# Fitting a nanobody to an EFTu/EF1A C-terminal domain protein

A lone tyrosine sits among the threonines and valines of this site, a patch of strands bordered by loops. The target is a translation elongation factor EFTu/EF1A C-terminal domain-containing protein from Deinococcus, and the binder is a 115-residue nanobody.

Target sequence: MQENRGKEQPDVAAEISYLSPDRGRKSGIQSGAWSHLHYQNETWHVWQHFKDTAWVWPGETHTVYLSFQYPLLQVGRLDVGTTFVLVEGARVVAYGKVTQLLHLAENTEQQRTSPFQEVQE

Starting nanobody: QVQLQESGGGLVQAGGSLRLSCAASGSISDGDIMTWYRQAPGKQREWVATMYTEDFKNYASSVEGRFTLSRDNAKNTVYLQMNSLKPEDTAVYYCNLWQDGRSYWGQGTQVTVSS

Every structure here, like every gain, loss or tie, is a computational estimate rather than a measurement. Numbering is sequential along each chain and follows no antibody scheme. Residues belong to the binder unless marked as the target's. Each round alters the parent, the best design so far, and only improvements are carried forward.

## CDR2 and CDR1 against the target's strands

Problem 1: Does binding get worse or better with Phe56→Trp?

Solution: Worse, the prediction says. Phe56 in CDR2 rests against target Tyr95, while the tryptophan variant cannot be placed reliably. The larger ring may be hard to accommodate in this parent.

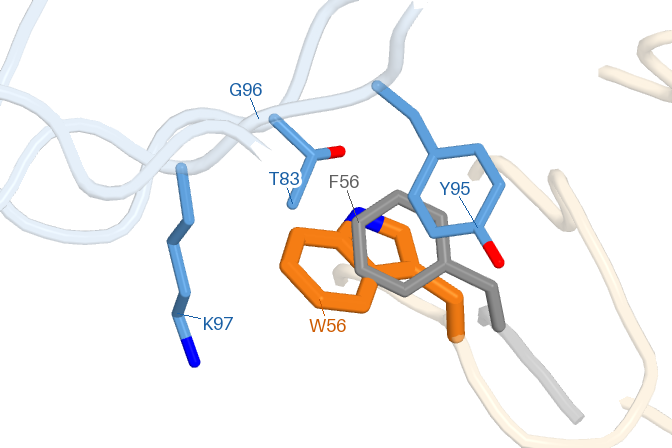
Phe56→Trp, with the old side chain gray, the new one orange, and target Thr83, Tyr95, Gly96 and Lys97 blue. Only one of the repeated predictions is pictured each time, with dashes for its possible hydrogen bonds; the discussion ignores those that don't recur across predictions.

Problem 2: Does binding survive Tyr52→Asn + Thr53→Ser + Asn58→Ser intact?

Solution: Yes, and it is predicted to improve, making this the parent. Asn52 gives up tyrosine's hydrogen bonds to the target backbone, but still bonds to target Thr83 and now touches target Tyr95, where Ser53 also sits. Ser58 adds a hydrogen bond to target Thr83, and Phe56 reaches target Gly96. Three smaller side chains may together let CDR2 settle closer.

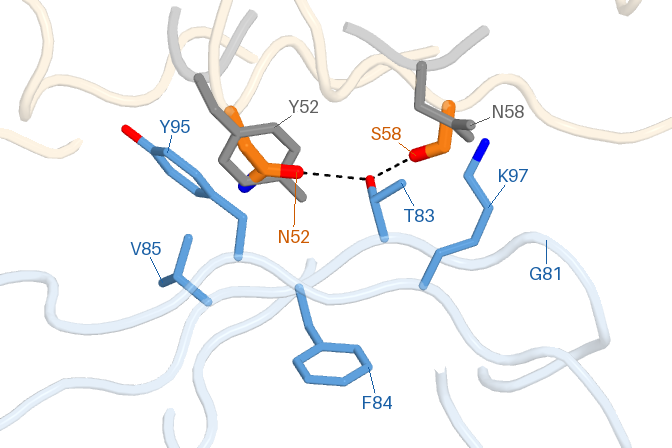
Tyr52→Asn + Asn58→Ser beside target Thr83, Phe84, Val85 and Tyr95.

Problem 3: Is the Gly31→Thr variant likely to gain or lose affinity?

Solution: It is expected to gain, and becomes the parent. Gly31 in CDR1 only grazes target Val92, whereas threonine packs against it, plausibly because its methyl group suits the nonpolar valine.

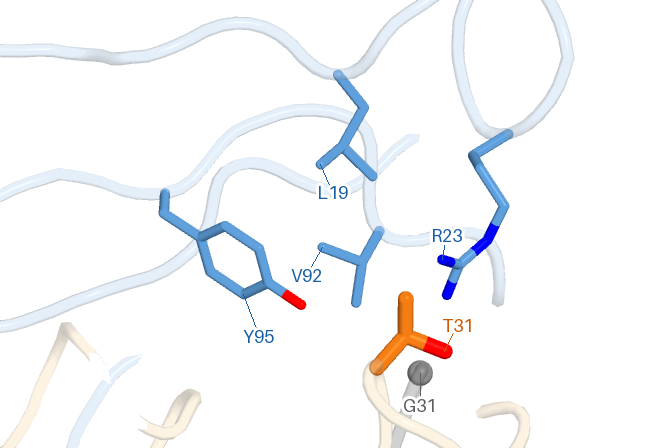
Gly31→Thr with target Leu19, Arg23, Val92 and Tyr95.

Problem 4: Does Phe56→Trp + Lys57→Leu compromise recognition of the target?

Solution: No, modelled recognition improves, and both substitutions are kept. Trp56 retains target Tyr95, Gly96 and Lys97 while trading target Thr83 for Ser17. Position 57 hardly meets the target with either side chain. Tryptophan fares worse in round 1, so its broad ring may depend on the intervening changes or on Leu57.

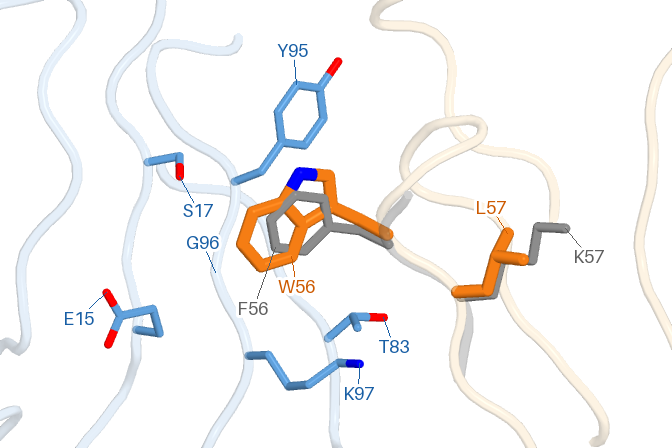
Phe56→Trp + Lys57→Leu near target Ser17, Tyr95, Gly96 and Lys97.

Problem 5: Imagine a binder differing from the parent only by Asp55→Glu. How would its affinity compare?

Solution: Predicted affinity is roughly unchanged, so Asp55 stays. Neither acid makes lasting contact with the target, which probably explains why the extra length matters little.

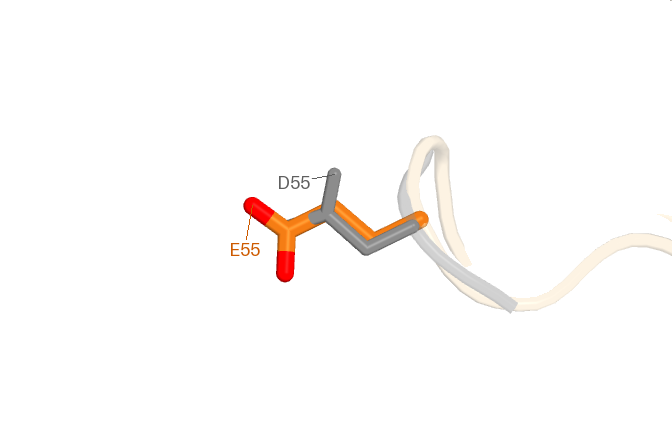
Asp55→Glu, with no target residue close enough to draw.

Problem 6: Suppose Ser58→Gly is introduced. What happens to binding?

Solution: Computed binding decreases. Ser58 lies against target Thr82 and Thr83 and hydrogen-bonds to the latter, which glycine merely brushes. Asn52 also loses its packing against target Thr83 and Phe84, suggesting that serine helps seat the loop.

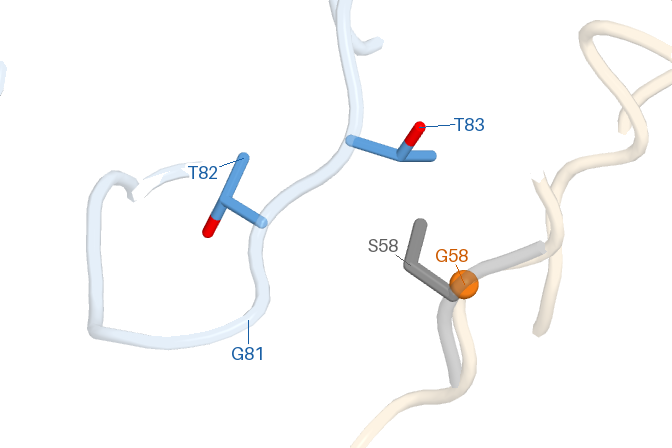
Ser58→Gly beside target Gly81, Thr82 and Thr83.

## CDR3 and its neighbouring loops

Problem 7: Is binding worse or better with Trp98→Lys?

Solution: Far worse, by prediction. Trp98 in CDR3 covers target His38 and Val87, and the lysine variant has no dependable placement. A flexible, charged chain is probably a poor replacement for a flat aromatic surface.

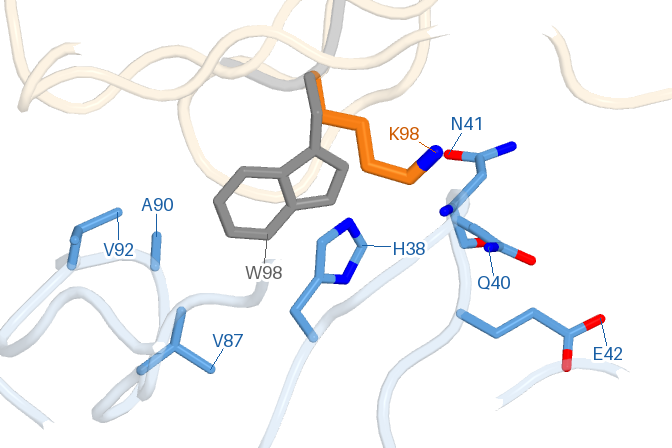
Trp98→Lys laid onto the parent's pose, near target His38, Val87 and Ala90.

Problem 8: Does binding come through Ser53→Thr + Trp56→Phe intact?

Solution: No, it is predicted to weaken sharply. Position 53 still meets target Tyr95, but position 56 exchanges target Ser17 for Thr83, and Asn52 stops packing against target Phe84 and Tyr95. The two reversions may shift CDR2, though their shares cannot be separated.

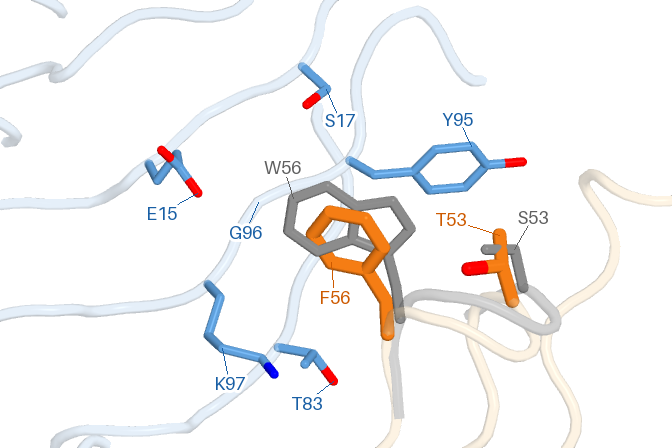
Ser53→Thr + Trp56→Phe with target Ser17, Thr83 and Tyr95.

Problem 9: Would you expect Gly101→Asn to gain or lose affinity?

Solution: It is expected to lose affinity. Gly101 skims target Ala90, while asparagine packs there and hydrogen-bonds to the backbone of target Gly89. These added contacts do not explain the loss; perhaps the loop needs glycine's backbone freedom.

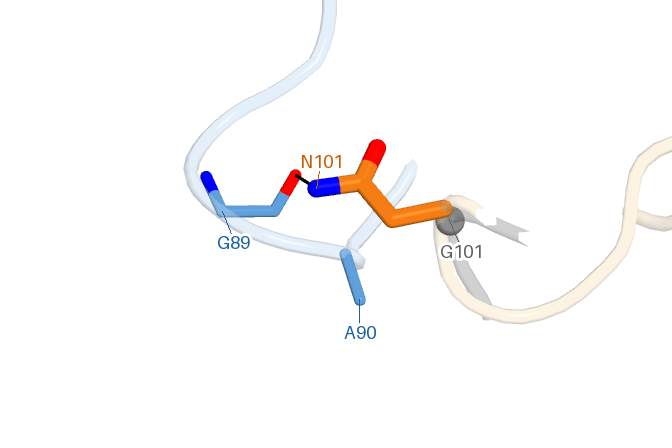
Gly101→Asn beside target Gly89 and Ala90.

Problem 10: Does Asp30→Tyr + Asn52→Asp compromise recognition?

Solution: Yes, severely in the model, which finds no convincing arrangement. In the parent, Asp30 makes a backbone hydrogen bond to target Tyr95, and Asn52 nestles among target Thr83, Phe84, Val85 and Tyr95. Burying a charge at 52 could be costly, as could added bulk at 30.

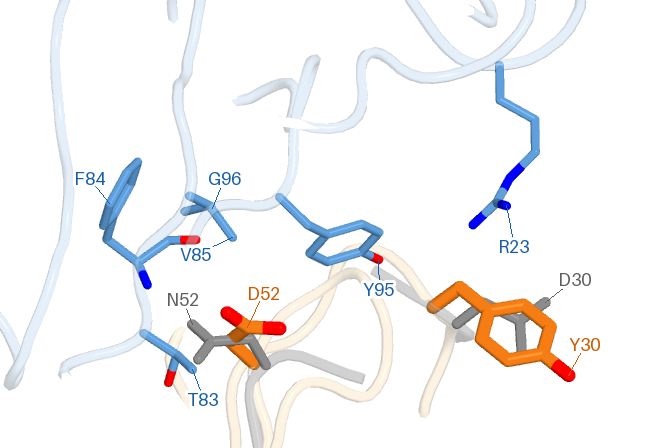
Asp30→Tyr + Asn52→Asp laid onto the parent's pose, near target Arg23, Thr83 and Tyr95.

Problem 11: Picture the parent with only Asn96→Gly changed. How does its affinity compare?

Solution: Computed affinity is much lower. A faint contact with target Asn41 disappears, while Trp98 gains target Ala90 and Trp105 gains target Asn41. The contacts leave so large a drop unexplained, but Asn96 may support the shape of CDR3.

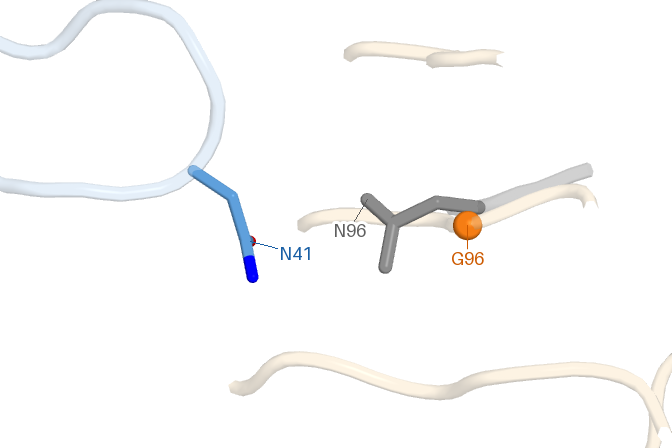
Asn96→Gly near target Asn41.

## Across the three binding loops

Problem 12: What happens to binding with Thr50→Tyr + Ser53→Tyr + Ser103→Pro?

Solution: Predicted binding falls steeply, and the variant's position is uncertain. In the parent, Thr50 has no stable target partner, Ser53 touches target Tyr95, and Ser103 hydrogen-bonds to target Asn41. Two large rings may crowd CDR2, and proline lacks serine's hydrogen-bond donors.

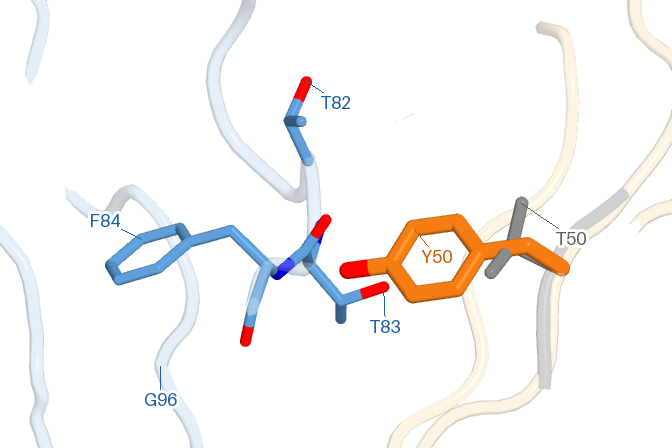
Thr50→Tyr laid onto the parent's pose, with target Thr82, Thr83, Phe84 and Gly96.

Problem 13: Does Thr31→Ile + Ser58→Thr + Ser103→Arg make binding worse or better?

Solution: Much worse, according to the model, and no trustworthy complex emerges. The parent's three small side chains meet target Val92, Thr83 and Asn41, respectively. Each replacement is bulkier, so any of them might spoil a close fit.

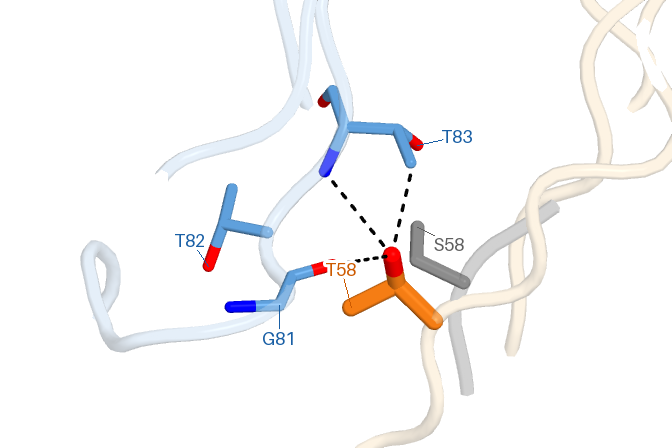
Ser58→Thr beside target Gly81, Thr82 and Thr83.

Problem 14: Does binding survive Asn52→Tyr + Trp56→Phe + Leu57→Ile intact?

Solution: No, it is expected to weaken greatly. Tyr52 bonds to the backbone of target Thr83 but lacks asparagine's contact with target Tyr95. Position 56 loses target Ser17, Gly96 and Lys97, and Ile57 makes no lasting contact. Asp30, Thr31 and Ile33 also lose contacts, suggesting that changes in CDR2 can dislodge CDR1.

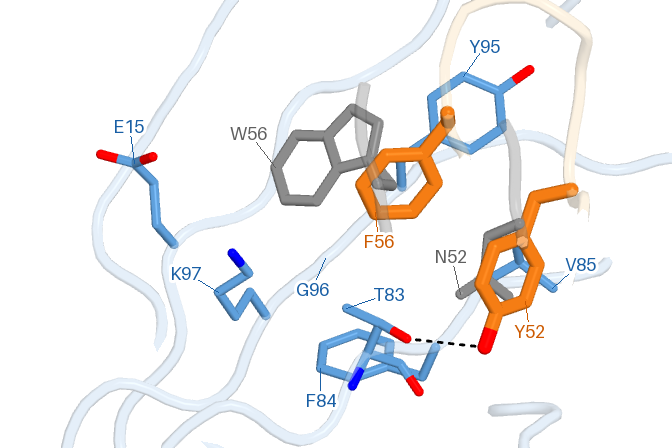
Asn52→Tyr + Trp56→Phe with target Thr83, Phe84, Val85 and Tyr95.

Problem 15: Is Asn96→Tyr likely to gain or lose affinity?

Solution: A large loss is predicted. Tyrosine packs against target Asn41, which asparagine scarcely reaches, so the contacts do not account for it. Since glycine also fares badly, CDR3 may need asparagine's particular size and polarity.

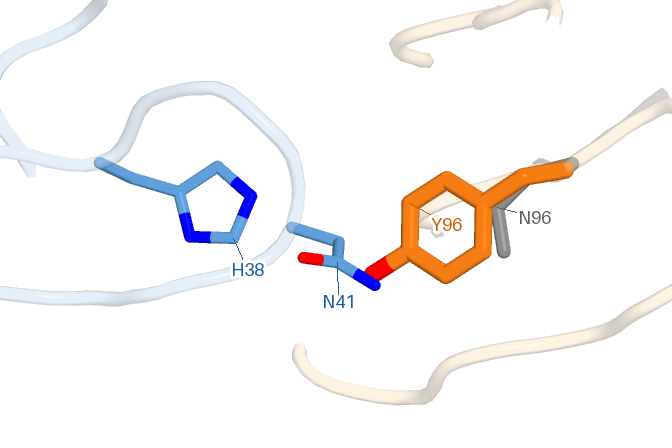
Asn96→Tyr near target His38 and Asn41.

Problem 16: Is recognition compromised by Thr31→Gly + Trp56→Phe?

Solution: Yes, modelled recognition suffers heavily. Position 31 stops packing against target Val92 and takes over Asp30's backbone hydrogen bond to target Tyr95. Position 56 picks up target Thr83 but loses target Ser17 and Lys97. Reduced packing in either loop, or both, could be responsible.

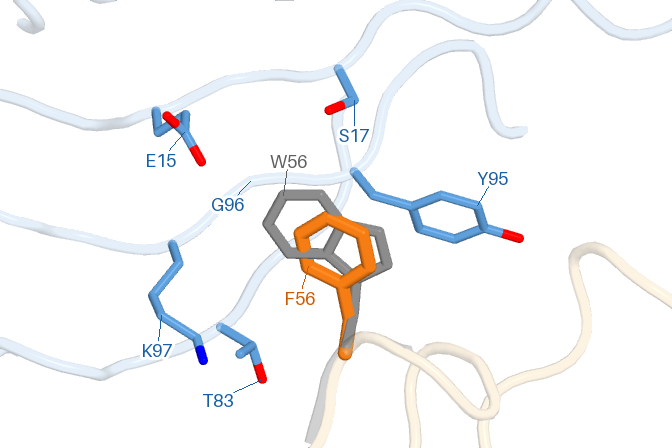
Trp56→Phe with target Ser17, Thr83, Tyr95 and Lys97.

## The whole interface

The best design comes from round 4 and is predicted to bind far better than the start, with a confidently modelled interface. It carries Gly31→Thr + Tyr52→Asn + Thr53→Ser + Phe56→Trp + Lys57→Leu + Asn58→Ser.

Final nanobody: QVQLQESGGGLVQAGGSLRLSCAASGSISDTDIMTWYRQAPGKQREWVATMNSEDWLSYASSVEGRFTLSRDNAKNTVYLQMNSLKPEDTAVYYCNLWQDGRSYWGQGTQVTVSS

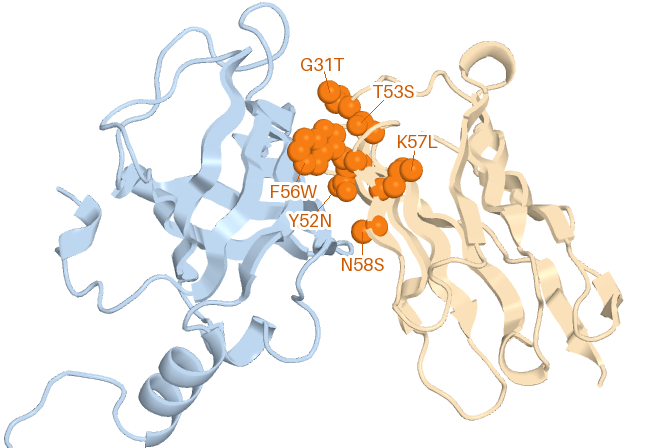
The final complex, with the target pale blue, the binder pale orange, and side chains that differ from the start as orange spheres.

Against the target strands bearing Thr83 and Tyr95, the predictions favor compact polar side chains at 52, 53 and 58. In that setting, and alongside Leu57, they favor a broad tryptophan at 56 spanning target Ser17, Tyr95, Gly96 and Lys97. In CDR1 they prefer threonine to glycine against target Val92, while Ile33 meets target Val85.

In CDR3, they favor keeping aromatic Trp98 on target His38 and Val87, along with Asn96 and Gly101, which matter despite little contact. Ser103 hydrogen-bonds to target Asn41, and framework Tyr37 and Trp47 meet target Gln40, though none of these three is tested alone.

The predictions argue against glycine at 58, lysine at 98, and combinations that put bulk or charge into CDR2's small positions or shrink Trp56. They also caution against judging by added contacts alone: at 96 and 101, more contact comes with weaker expected binding.